Student: What stands out in the binding site on this target, Transcriptional Coactivator p15 (PC4) from Roseivivax?

Tutor: A helical phenylalanine, which all by itself meets two helices of the starting minibinder. The structures and binding outcomes here are computed estimates, and none has been measured.

Student: The target sequence is: MTTLAIISKGKDEEVRVTLEQFRGRQRIDVRTWFRGEDGKMHPTKQGCFIRPRHLPEFCAGLNKALHALSEKRRAW

The starting binder is: SDEIVRALINALASLNASSGESEIEIIKNAILLLKAFLKVVKELEKGASGEDAKMYKKLQKELKKNIKNLKKLVKELKKAQ

Folding the sequences together gives this model.
């Protein structure tokens, strides 16, 4: 498991983007992590796995979502 | 499909806390997310050949363009403050 990005959501929460090997195949995990009582970060149920073959569609969707958020807050 | 888009919207909402965050902070978080996917695609390209490698190279170009545009937007918004 390779952590490629950590994006803070607050004191005890973060979003991680990780590249994993699972049964000989690669997958991308985008997931919220939370700091537990032991001081260690643990993954939550909030997240998704992305197969590499779906990355073009996912990134296109991300661009559409960012554009829609920009339009809602103000006319760009 | 719709499931992927919905998960993405939830992730973006979680990153931005959907309320109260400044426009600049939302765009900075978007840049961080795009940079994360750029790193993912670069890692995948290392093990790819043929059509997969071409797809990853094209996706890298698109991600870099989007990052550049968003960085420019942040700079413009900071000047307007």
């Amino acid at each position: 498991m390779t952590t490629l990005a950590i994006i803070s959501k607050g004191k005890d929460e973060e979003v991680r983007v990780t590249l994993e090997q699972f049964r000989g195949r690669q997958r991308i995990d985008v997931r919220t992590w939370f700091r537990g009582e032991d001081g260690k970060m643990h993954p939550t149920k909030q997240g998704c796995f992305i197969r590499p073959r779906h990355l073009p569609e996912f990134c296109a969707g991300l661009n559409k979502a960012l554009h829609a958020l920009s339009e809602k807050r103000r006319a760009w | 499909s719709d499931e992927i888009v919905r998960a993405l919207i939830n992730a973006l909402a979680s990153l931005n806390a959907s309320s109260g965050e400044s426009e600049i902070e939302i765009i900075k978080n978007a840049i961080l997310l795009l940079k994360a996917f750029l790193k993912v695609v670069k890692e995948l390209e290392k093990g790819a050949s043929g059509e997969d490698a071409k797809m990853y190279k094209k996706l890298q170009k698109e991600l870099k363009k989007n990052i550049k545009n968003l960085k420019k937007l942040v700079k413009e918004l900071k000047k307007a403050q």

Substitutions are in the binder, and the residues they touch are the target's. Leu12, in the first helix, rests against target Leu62, Leu66 and Leu69. What effect should Leu12Ile have?

Tutor: Essentially none on predicted binding, so the start remains the working design. Isoleucine only grazes target Leu62 and Ala65, suggesting that the leucine's wider contacts are dispensable.

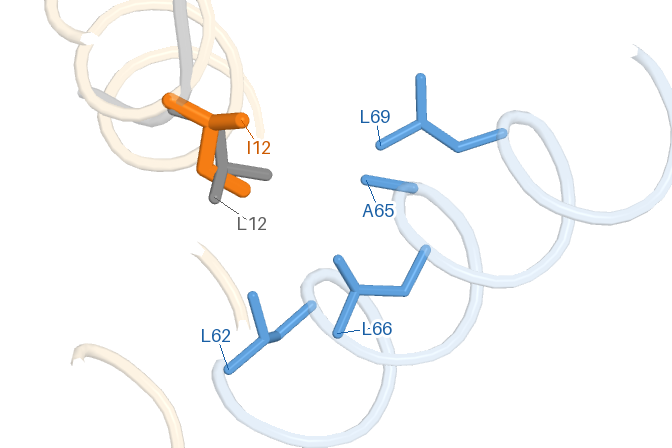
Leu12Ile beside target Leu62, Ala65, Leu66 and Leu69, with the old side chain gray, the new one orange and target residues blue. Only one of the repeated predictions is pictured each time, with dashes for its possible hydrogen bonds; the text counts only contacts that most of the models share.

Student: Leu8 touches target Phe58, Gly61 and Leu62. In the second helix, Lys39 meets target Leu4, and Val40 meets Leu4 and Ile28. Is Leu8Tyr+Lys39Thr+Val40Ile stronger or weaker?

Tutor: Weaker, in the prediction, with no reliable pose. Tyrosine or isoleucine might crowd the interface, but no single substitution can be blamed.

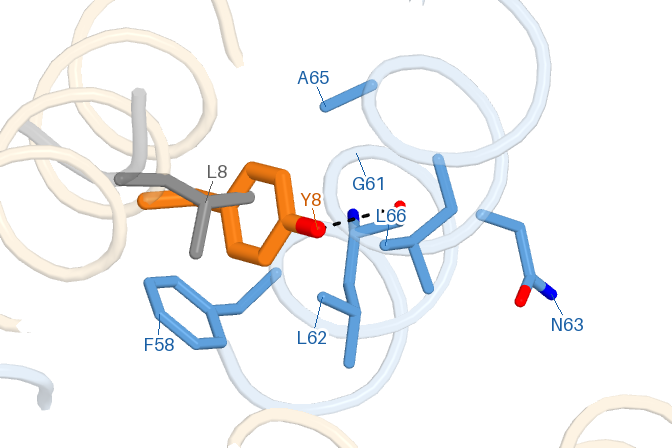
Leu8Tyr near target Phe58, Gly61 and Leu62.

Student: Does Lys39Leu alone, beside target Leu4, retain, exceed or fall short of the working design's binding?

Tutor: It is predicted to fall short, and its placement is uncertain. Pairing two leucines sounds sensible, and the contacts don't explain the loss.

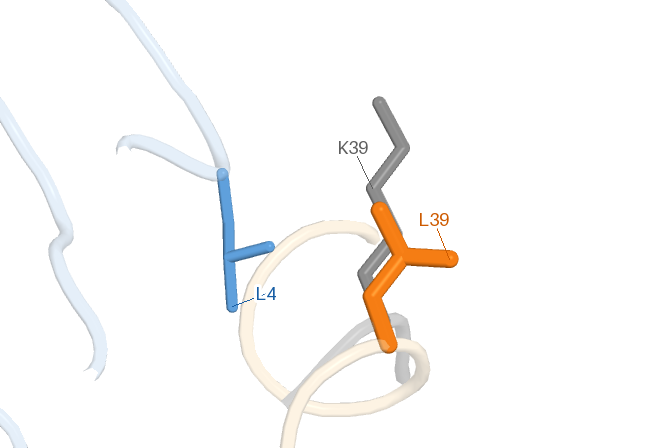
Lys39Leu next to target Leu4.

Student: Met55, in the third helix, lies on target Pro56. Would a colleague be right to expect different binding from Leu12Ile+Val40Ile+Met55Leu?

Tutor: Yes, poorer binding is predicted, again without a dependable pose. Leu12Ile was neutral alone, so suspicion falls on the other two or the combination.

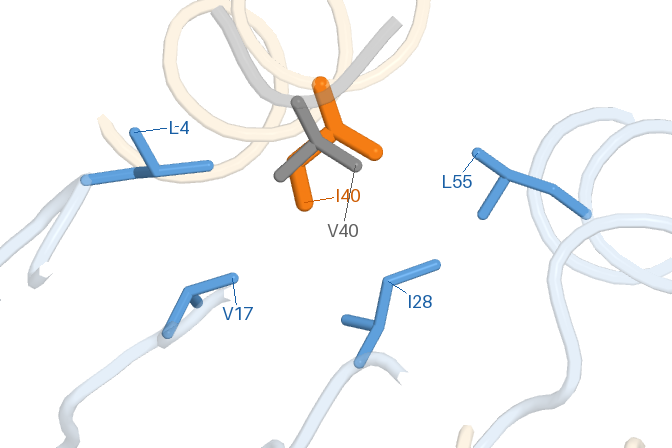
Val40Ile among target Leu4, Val17, Ile28 and Leu55.

Student: Ile9 brushes target Ala65, and Val40 still sits on Leu4 and Ile28. What does Ile9Leu+Val40Ala do to affinity?

Tutor: It raises predicted affinity, and this becomes the working design. Leu9 has no consistent partner, while Ala40 keeps target Ile28. The binder shifts, bringing its Leu33 onto target Val30 and its Leu12 off target Leu66 and Leu69. A smaller residue at 40 may let the helix settle differently, though neither substitution is isolated.

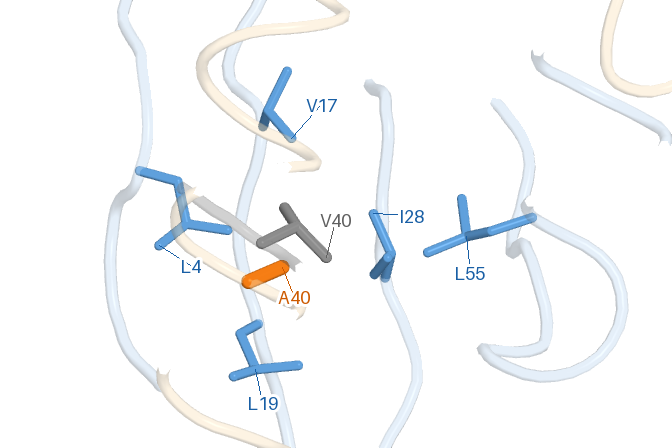
Val40Ala with target Leu4, Val17, Leu19, Ile28 and Leu55.

Student: Leu77, late in the third helix, contacts target Ser70. What is the expected effect of Leu77Met?

Tutor: It is expected to enhance binding, and we carry it forward. Methionine keeps that contact, while binder Ala30, Met55 and Leu70 gain target Leu66, Pro56 and His67, respectively. Other contacts disappear, so the cause is unclear; a flexible side chain may ease the fit.

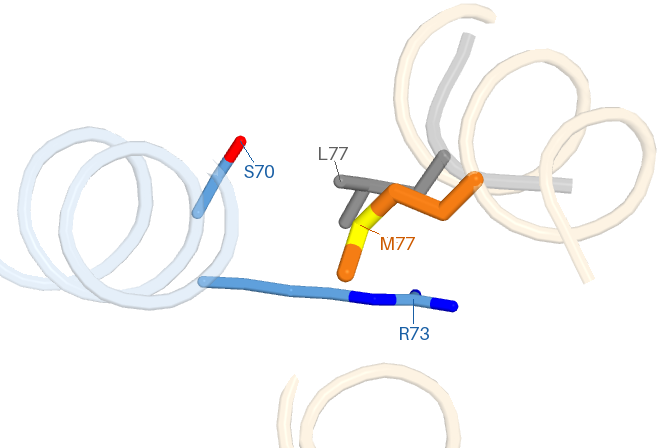
Leu77Met beside target Ser70 and Arg73.

Student: Leu33 touches target Val30, Tyr56 touches Pro52, and Leu73 touches Ser70. Stronger or weaker for Leu33Ala+Tyr56His+Leu73Ala?

Tutor: Much weaker, as computed, with no trustworthy pose. Shrinking two leucines plausibly removes nonpolar surface needed for binding or folding, and the histidine may contribute too.

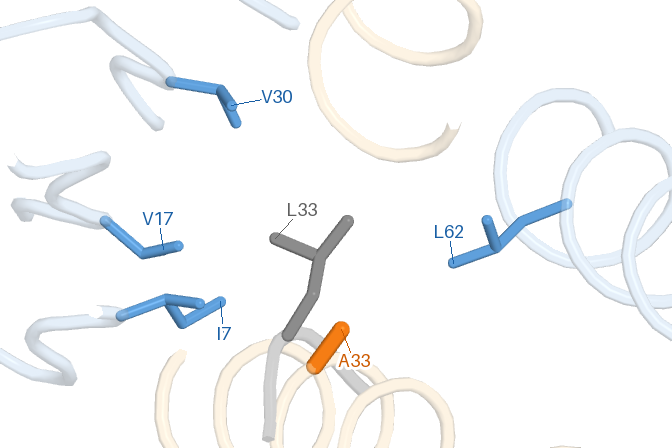
Leu33Ala near target Ile7, Val17, Val30 and Leu62.

Student: Ser19, in a loop, has no regular partner, and Lys39 now only skims target Leu4. How does Ser19Tyr+Lys39Arg compare with the working design?

Tutor: Its predicted binding falls short. Arginine leans on target Leu4 and hydrogen-bonds to its backbone, while tyrosine finds no lasting contact. The contacts don't account for this result: an added hydrogen bond is no guarantee.

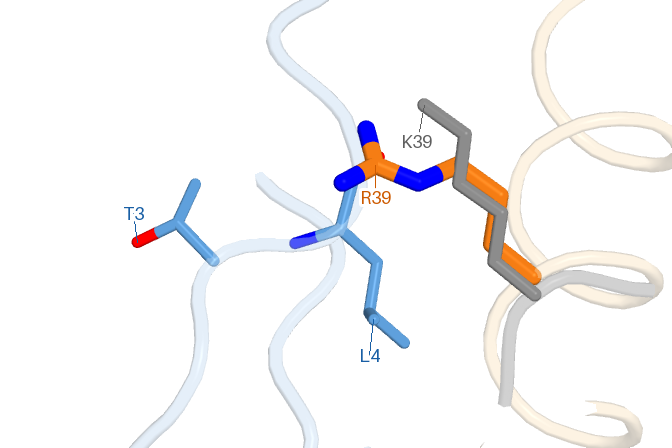
Lys39Arg by target Thr3 and Leu4.

Student: Phe37 nestles among target Val17, Ile28, Val30, Ile50, Leu55, Phe58 and Cys59. Leu8 meets Phe58 and Leu62, and Tyr56 meets Pro52. Is it true that Leu8Thr+Phe37Ile+Tyr56Val changes binding?

Tutor: Yes, it is predicted to bind far more poorly. Thr8 keeps its partners, but Ile37 holds only target Phe58 and Cys59, and Val56 loses Pro52. Isoleucine probably underfills the pocket between the target's strands and helix, although all three substitutions could matter.

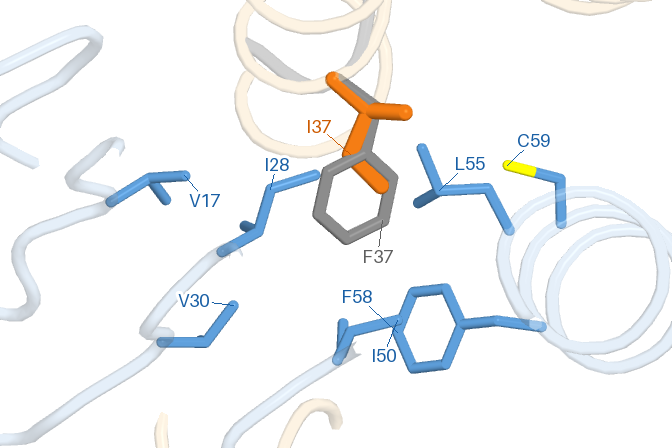
Phe37Ile amid target Val17, Ile28, Val30, Ile50, Leu55, Phe58 and Cys59.

Student: Leu63, in the third helix, lies against target Cys59. Tell me what Leu63Val does to affinity.

Tutor: It sharply lowers modelled affinity. Valine still reaches target Cys59, so the contacts alone offer no explanation. Being shorter and less suited to helices, it may loosen the packing.

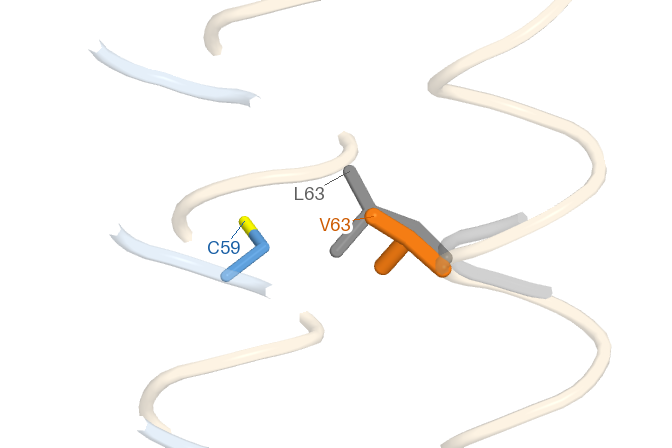
Leu63Val against target Cys59.

Student: Leu8 remains on target Phe58 and Leu62, Leu33 on Val30, and Lys39 just by Leu4. What should I expect from Leu8Arg+Leu33Lys+Lys39Thr?

Tutor: It is expected to diminish binding greatly, and no convincing pose emerges. Placing two positive charges against nonpolar surfaces is a likely cost, though threonine's share is unknown.

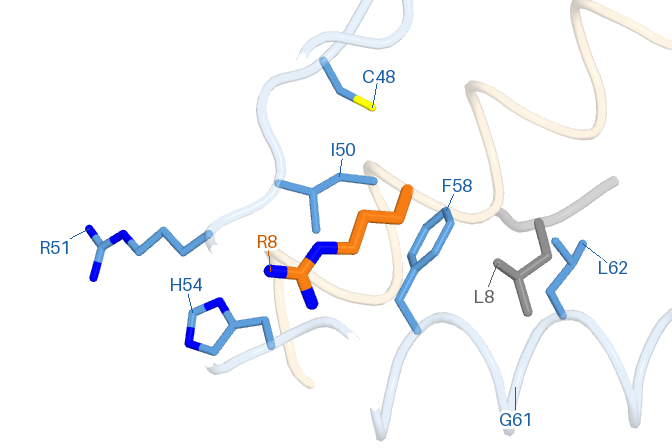
Leu8Arg, laid onto the earlier design's pose, near target Phe58, Gly61 and Leu62.

Student: Leu15, in the loop, touches target Val15, Leu34 touches Leu62, and Tyr56 touches Pro52. Is Leu15Thr+Leu34Phe+Tyr56Phe stronger or weaker?

Tutor: Much stronger by prediction, making it the working design. Thr15 lies against target Lys9, Phe56 keeps Pro52, and Phe34 spreads across Cys59, Leu62, Asn63 and Leu66. That ring plausibly covers the target helix better than leucine, but the credit belongs to the trio.

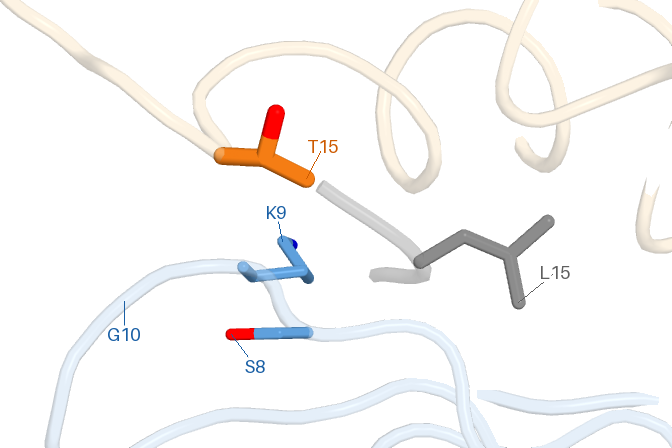
Leu15Thr near target Ser8, Lys9 and Gly10, with the old binder laid onto the new pose.

Student: Along with Phe34 on that helix, Ala36 sits against target Leu4 and Val17. Does Phe34Thr+Ala36Gly retain, exceed or fall short of the working design's binding?

Tutor: It falls short in the prediction. Threonine has no stable contact, and glycine only brushes target Leu4, Ala5 and Val17. Binder Phe37 also loses target Leu55. Reduced packing is a likely reason, and glycine may destabilize the helix.

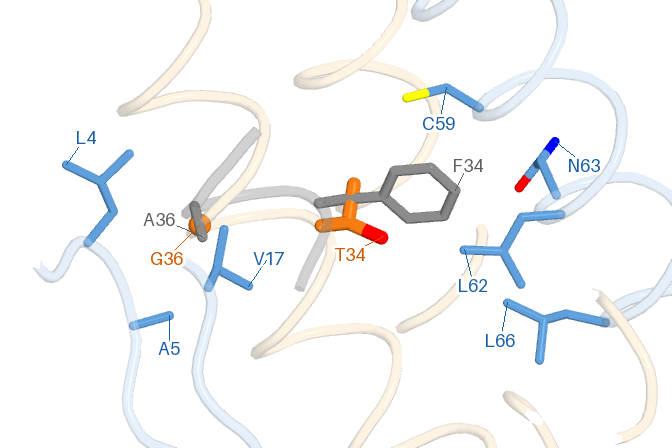
Phe34Thr+Ala36Gly with target Leu4, Val17, Cys59, Leu62, Asn63 and Leu66.

Student: Leu8 contacts target Phe58 and Leu62, Ala11 makes a backbone hydrogen bond with target Lys9, and Glu43 hardly reaches target Leu19. Would my colleague be right that Leu8Val+Ala11Ile+Glu43Ile alters binding?

Tutor: Yes, it is predicted to bind more strongly, so it becomes the working design. Val8 keeps only target Phe58. Ile11 preserves the hydrogen bond and adds target Val15, Gln46 and Gly47, while Ile43 settles on Leu19. Extra nonpolar coverage of the target's strands may explain the joint gain.

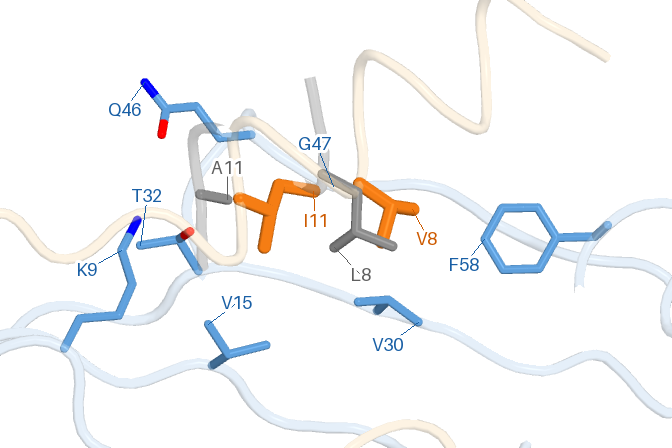
Ala11Ile and Leu8Val with target Lys9, Val15, Gln46, Gly47 and Phe58.

Student: Ala36 still faces target Leu4 and Val17. What does Ala36Tyr do to affinity?

Tutor: It lowers computed affinity. Tyrosine meets target Ala5 and Ile7 instead. Binder Leu33 loses target Val17, and binder Lys39 loses its hydrogen bond to the target Leu4 backbone. The ring seems too bulky for a space where alanine fits.

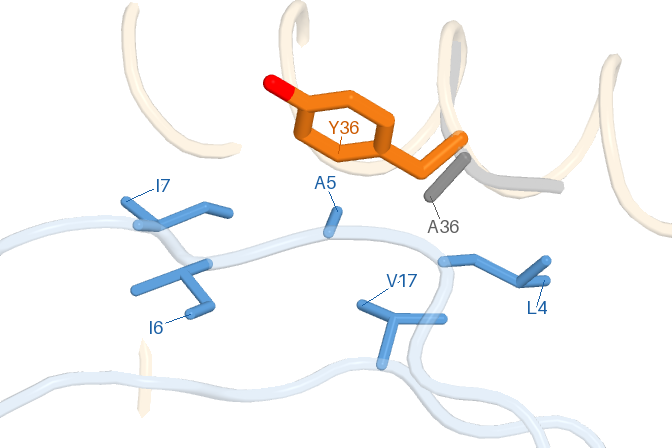
Ala36Tyr by target Leu4, Ala5, Ile7 and Val17.

Student: Ile4, early in the first helix, rests on target Phe58. What is the expected effect of Ile4Asn?

Tutor: No appreciable change is expected, and the working design keeps isoleucine. Asparagine still touches target Phe58, though binder Ala13 loses a backbone hydrogen bond to target Lys9. This position may be exposed enough to tolerate polarity.

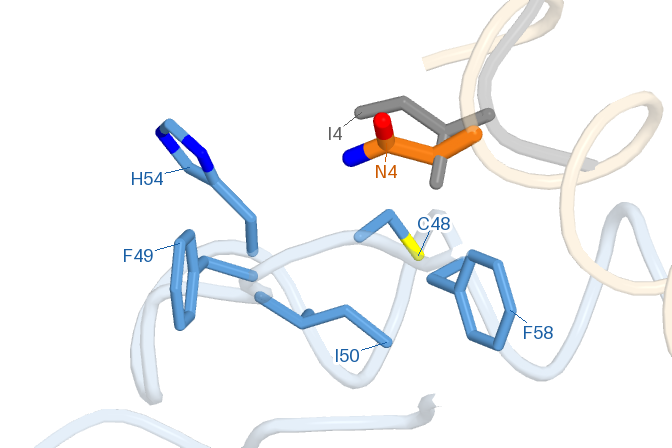
Ile4Asn near target Cys48, Ile50, His54 and Phe58.

Student: Which design is best overall?

Tutor: The one combining Ile9Leu+Val40Ala, Leu77Met, Leu15Thr+Leu34Phe+Tyr56Phe and Leu8Val+Ala11Ile+Glu43Ile. Its modelled interface is confident, and its predicted binding is far better than the start's.

Its sequence is: SDEIVRAVLNILASTNASSGESEIEIIKNAILLFKAFLKAVKILEKGASGEDAKMFKKLQKELKKNIKNLKKLVKEMKKAQ

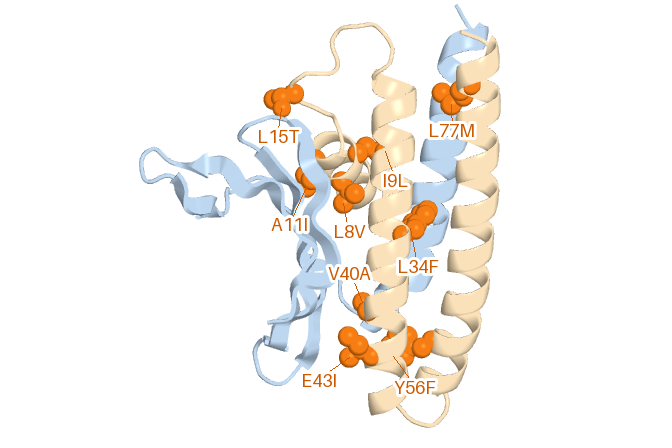
The whole final complex, with the target pale blue, the binder pale orange and side chains that differ from the start as orange spheres.

Student: So what does this target want from a binder?

Tutor: The predictions favor a broad nonpolar face with carefully sized side chains. Binder Phe37 fills the pocket around target Val30 and Phe58, Phe34 covers the helix around target Leu62, and Leu33 meets target Val17 and Val30. The third helix does well with leucine at 63, methionine at 77 and an aromatic ring at 56.

Against the target's strands, they favor alanine at binder positions 36 and 40 and isoleucine at 11 and 43, with the backbone of Ile11 bonding to target Lys9. Many of these preferences come from grouped substitutions and remain tentative.

They argue against bulk at binder position 36, valine at 63 and leucine in place of Lys39. Less directly, they also discourage charges at 8 and 33, and smaller residues in place of Phe34 or Phe37.